# Mutating a nanobody against a DUF2442 protein

The target is a DUF2442 domain-containing protein from Paraburkholderia.

Target sequence: MRGVVFDLRFDNTHLLLNLSDGQSVRFPLNWFPVLKAATATEREHFAISLDQQQLFWPEIDEDLNVAALL

Starting nanobody, numbered sequentially along the chain: QVQLVESGGGLVQAGGSLRLSCAASGRTFSTMIMAWFRQAPGKEREFVAAVFPRGRTVYADSVKGRFTISRDNAKNTVFLQMNSLKPEDTAVYYCAAIDLSDNTTDVDNPHYWGQGTQVTVSS

Every structure and binding outcome here is a prediction from modelled interfaces, not a measurement.

## Trial 1: T104D

Q: Would the T104D variant be a stronger or a weaker candidate than the starting design, our first template?

A: Neither; predicted binding is about equal. In CDR3, T104 only grazes target S24. Aspartate hydrogen-bonds to that serine and binder D106 gains packing against target R26, but binder N103 loses its backbone bond to S24. These changes may cancel out, and the template stays.

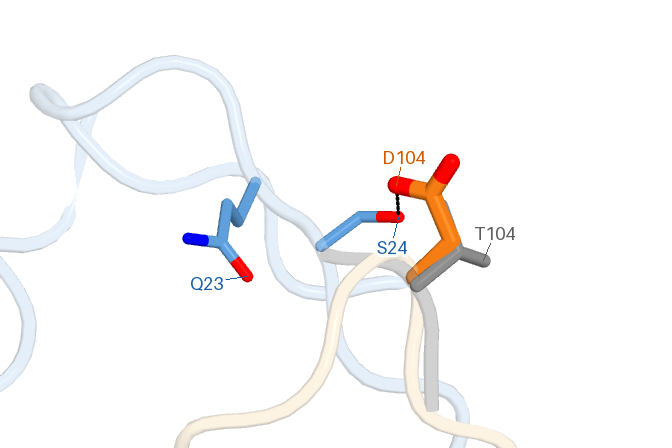
T104D beside target Q23 and S24, with the old side chain gray, the new one orange and target residues blue. Each close-up shows one of several predicted models, with close polar atoms joined by dashes; only those that persist from model to model count as bonds in the text.

## Trial 2: T105V

Q: Following T105V, how does the binder compare with the template?

A: It is predicted to bind better. Both residues at this CDR3 position pair their backbone with target S24 and R26 and rest against target V25. Valine replaces a hydroxyl with a methyl, which probably suits that nonpolar neighbour. Elsewhere, binder D106 gains packing against target R26, while binder D108 loses it against target P28. T105V joins the template.

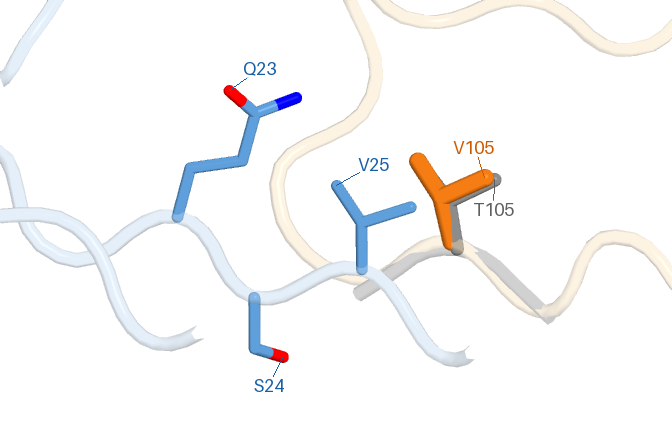
T105V with target Q23, S24 and V25.

## Trial 3: A50W and S101N

Q: If we introduce A50W and S101N, should we expect an improvement?

A: No, expect a steep decline. A50 in CDR2 sits against target W31, and S101 in CDR3 just brushes target Q23. The variant has no reliable modelled placement. Tryptophan may be too bulky for the space beside W31, but the two mutations' effects cannot be separated.

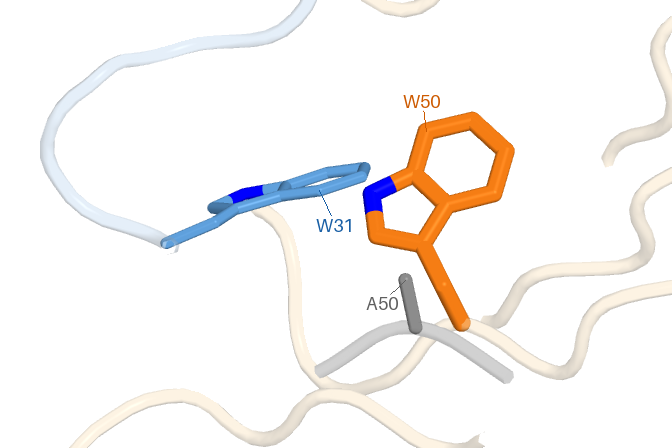
A50W with target W31.

## Trial 4: D106K

Q: Is there any binding penalty from D106K?

A: Yes, a large predicted penalty. D106 in CDR3 lies against target R26 and forms a salt bridge with it. Lysine would put two positive charges together, a likely reason why no dependable complex emerges.

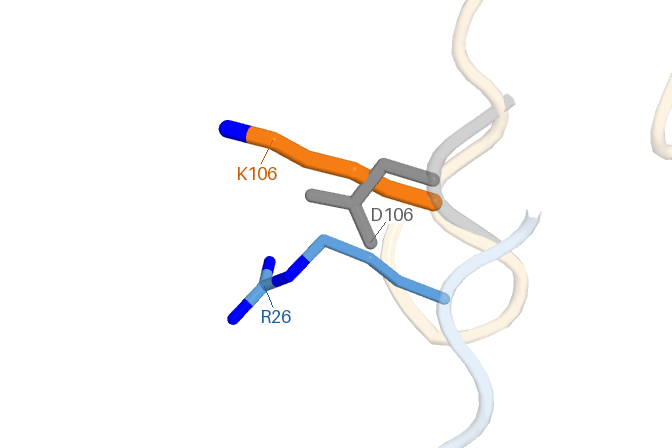
D106K with target R26.

## Trial 5: D102N and D106S

Q: Which word fits binding with D102N and D106S: stronger or weaker?

A: Weaker, and by far, in the prediction. In the template's CDR3, D102 has a backbone hydrogen bond with target Q23, and D106 pairs with target R26. The new contacts are uncertain, but serine cannot make a salt bridge. Both replacements at 106 thus fit a need for negative charge, although D102N may contribute here.

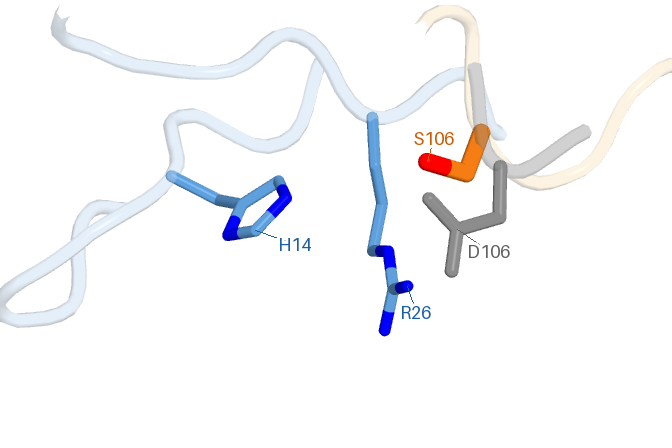
D106S with target H14 and R26.

## Trial 6: N103G

Q: Would N103G make a stronger or a weaker candidate?

A: Weaker, the prediction suggests. N103 in CDR3 bonds backbone to backbone with target S24. Glycine could in principle keep that bond, but its flexibility may loosen the loop, and the variant's placement is uncertain.

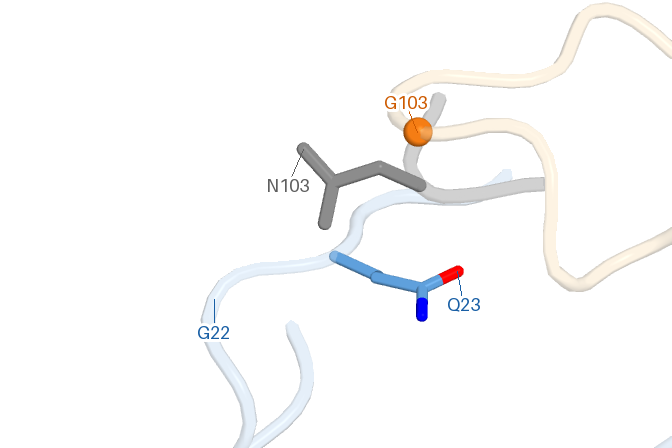
N103G with target G22 and Q23.

## Trial 7: V58K and V105F

Q: Following V58K and V105F, how does the binder compare with the template?

A: Its predicted binding is far worse. V58 in CDR2 touches target W31, while binder V105 lies along the target strand at V25. No trustworthy arrangement emerges for the variant. A charge in a nonpolar patch or a ring crowding the paired backbones could each be responsible.

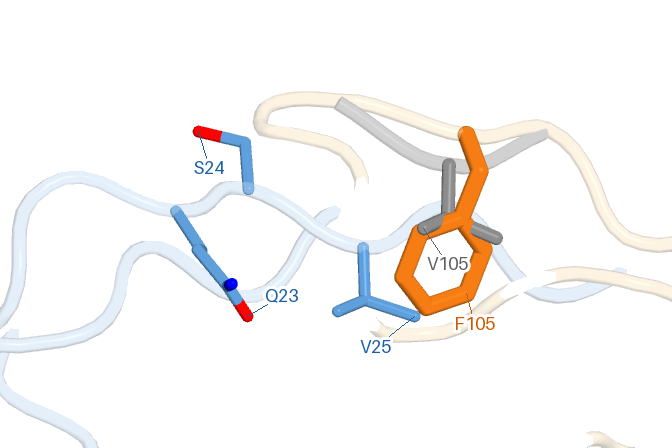
V105F with target Q23, S24 and V25.

## Trial 8: I33Y and L100F

Q: Should we expect I33Y and L100F to improve the binder?

A: No, expect a large decline. I33 in CDR1 meets target W31, and L100 in CDR3 meets target L70 while making a backbone hydrogen bond with target Q23. Either aromatic ring may overfill its space, though the new contacts cannot be assigned.

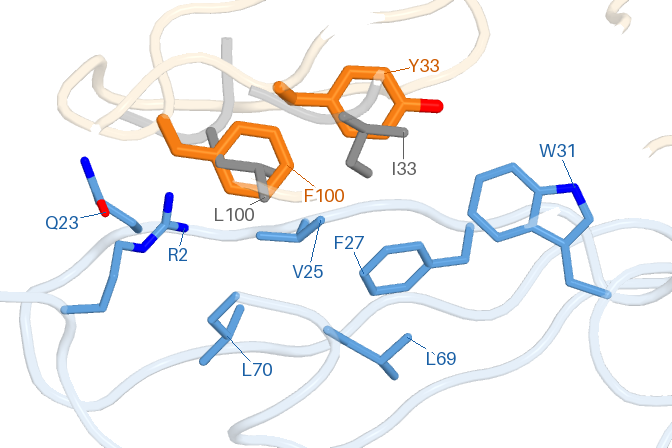
L100F and I33Y with target R2, Q23, V25, F27, W31, L69 and L70.

## Trial 9: V58I

Q: Does V58I carry a binding penalty?

A: Yes, a penalty is predicted. Isoleucine rests against target W31 just as valine does, so the contacts do not explain the result. Perhaps this part of CDR2 has little room for another carbon.

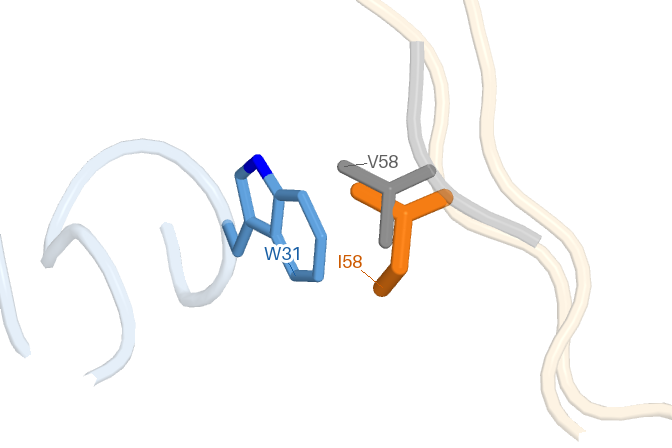
V58I with target W31.

## Trial 10: L100I

Q: Pick the word for binding with L100I: stronger or weaker?

A: Weaker, as modelled. The template's leucine contacts target Q23 and L70, whereas the isoleucine variant cannot be placed with confidence. The two are equal in size, so shape probably matters: isoleucine branches closer to the backbone.

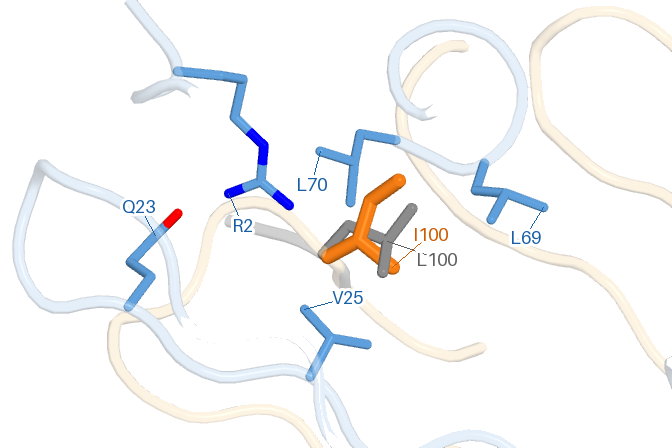
L100I with target R2, Q23, V25, L69 and L70.

## Trial 11: L100A

Q: Would the L100A variant be a stronger or a weaker candidate?

A: Much weaker, by prediction, with no well-defined complex. Alanine is probably too short to reach target L70 as leucine does. Together with L100I, this suggests that both reach and shape count at binder position 100.

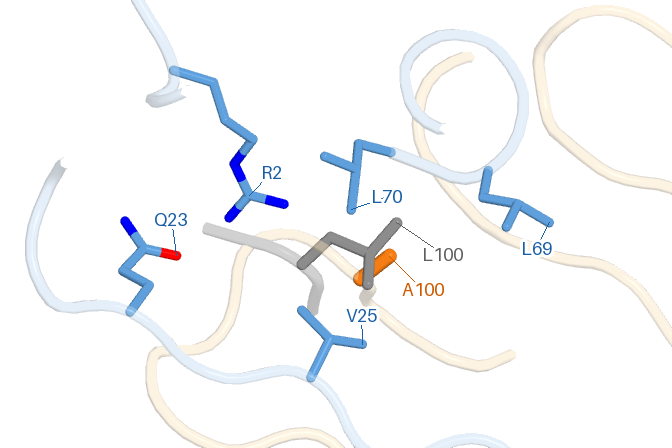
L100A with target R2, Q23, V25, L69 and L70.

## Trial 12: N103Q and V105Q

Q: With N103Q and V105Q, how does binding compare with the template's?

A: It is computed to be far worse. Both original residues pair their backbones with the target strand, and the variant's contacts are unresolved. A long polar side chain at 105 may suit target V25 poorly, but N103Q could share the blame.

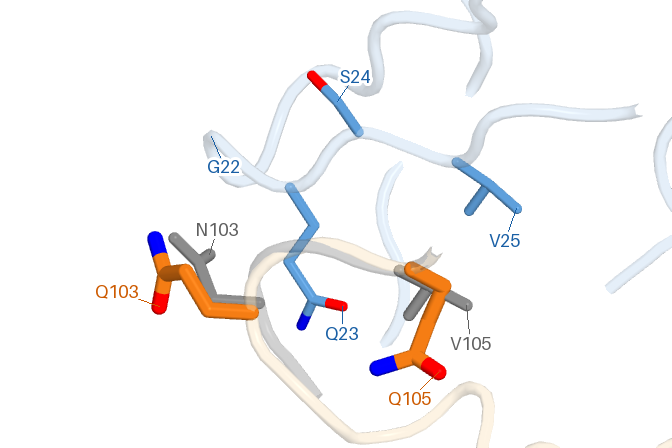
V105Q and N103Q with target G22, Q23, S24 and V25.

## Trial 13: L100V and D108E

Q: If we introduce L100V and D108E, should the binder improve?

A: No, expect a decline. In the template's CDR3, L100 reaches target L70, and D108 touches and hydrogen-bonds to target H14. The variant's placement is unclear. Valine is short and branches early, echoing the other losses at 100, though this trial isolates neither mutation.

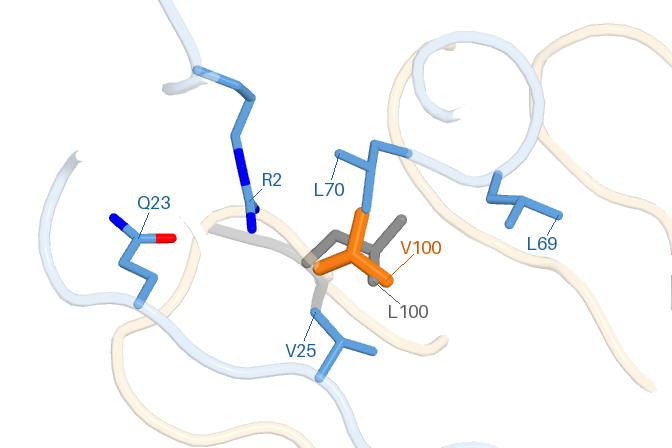
L100V with target R2, Q23, V25, L69 and L70.

## Trial 14: D108Y

Q: Any binding penalty from D108Y?

A: Yes, a heavy one is predicted. A bulky neutral ring replaces the small acid that hydrogen-bonds to target H14, and no convincing complex results. Crowding, loss of that bond, or both may be the cause.

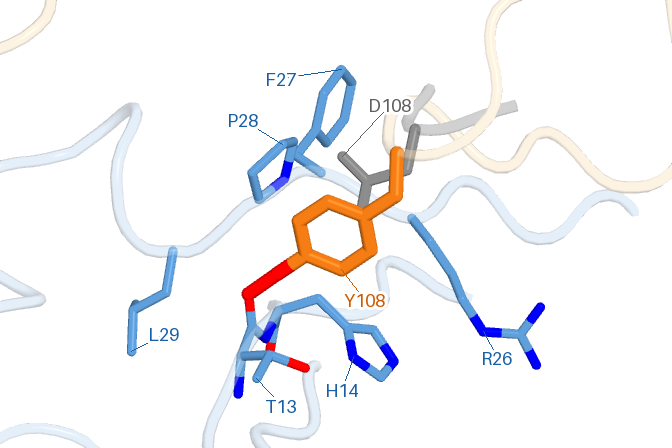
D108Y with target T13, H14, R26, F27, P28 and L29.

## Trial 15: T31N

Q: Which describes binding with T31N: stronger or weaker?

A: Stronger, in the prediction. Binder T31 in CDR1 has no consistent contact with the target, whereas asparagine hydrogen-bonds to target R2. Its amide reaches farther than threonine's hydroxyl, which plausibly allows the added link. T31N joins T105V in the template.

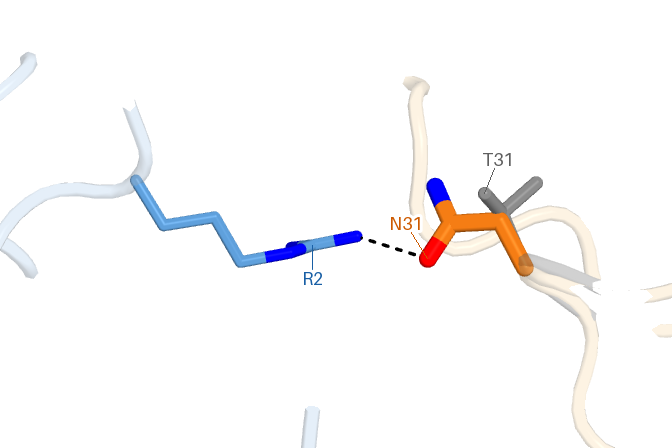
T31N with target R2.

## Trial 16: T104Y

Q: Would T104Y give a stronger or a weaker candidate?

A: Stronger, as modelled. Threonine hardly reaches target S24, while tyrosine settles against it. Since aspartate's hydrogen bond here brings no net gain, covering the strand's surface may be what helps. T104Y is carried forward.

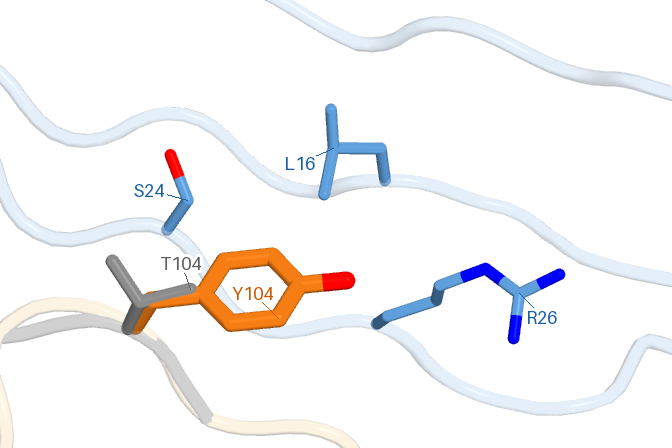
T104Y with target L16, S24 and R26.

## Trial 17: D102Y and D108E

Q: Following D102Y and D108E, how does the binder compare with the template?

A: It is predicted to bind better. Y102 keeps the backbone hydrogen bond with target Q23. The longer E108 keeps both interactions with target H14 and also reaches target P28. In CDR2, R54 gains contact with target A68 and a hydrogen bond to the backbone of target L70, R56 meets target F32, and P53 loses contact with target L70.

Both mutations are kept, and neither can take sole credit. The result also hints that L100V is the liability in trial 13.

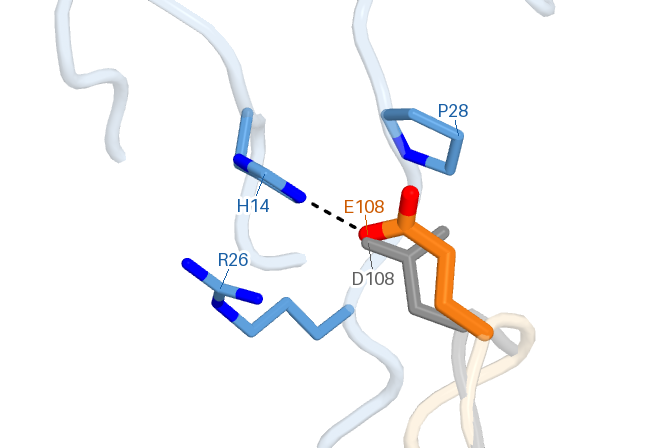
D108E with target H14, R26 and P28.

## The resulting design

The best design carries T31N, D102Y, T104Y, T105V and D108E. It is predicted to bind far better than the start, with a confidently modelled interface.

Final sequence: QVQLVESGGGLVQAGGSLRLSCAASGRTFSNMIMAWFRQAPGKEREFVAAVFPRGRTVYADSVKGRFTISRDNAKNTVFLQMNSLKPEDTAVYYCAAIDLSYNYVDVENPHYWGQGTQVTVSS

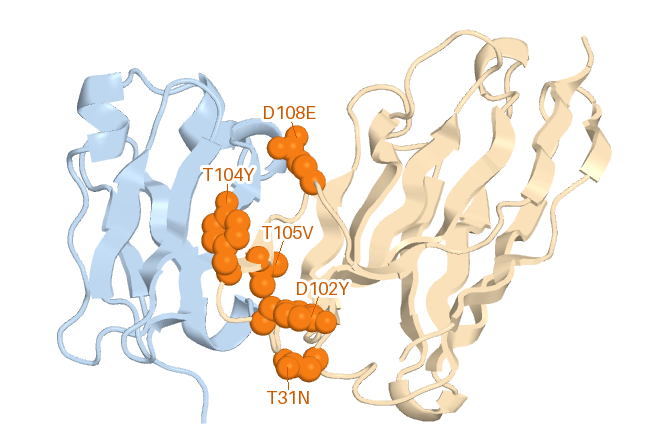
The final complex, with the target pale blue, the binder pale orange and side chains that differ from the start as orange spheres.

## What does this target want from a binder?

The predictions favor a CDR3 that pairs with the target strand at S24 and R26 through the backbones of binder positions 103, 105 and 107. Along this loop they favor leucine at 100, asparagine at 103 and valine at 105. Tyrosine suits 104, where it lies against target R26 in the final complex. The favored polar partners are aspartate at 106 for target R26, an acid at 108 for target H14, and asparagine at 31 for target R2.

Target W31 anchors a nonpolar patch formed by binder I33, F47, A50, F52, V58 and V107. Every variant that enlarges 33, 50 or 58 fares worse, although only V58I is tested alone.

The predictions therefore argue against added bulk around target W31. In the binder, they also disfavor replacing L100, putting glycine at 103, and removing the acids at 106 or 108. With less certainty, since the evidence comes from paired mutations, they disfavor large side chains at 105.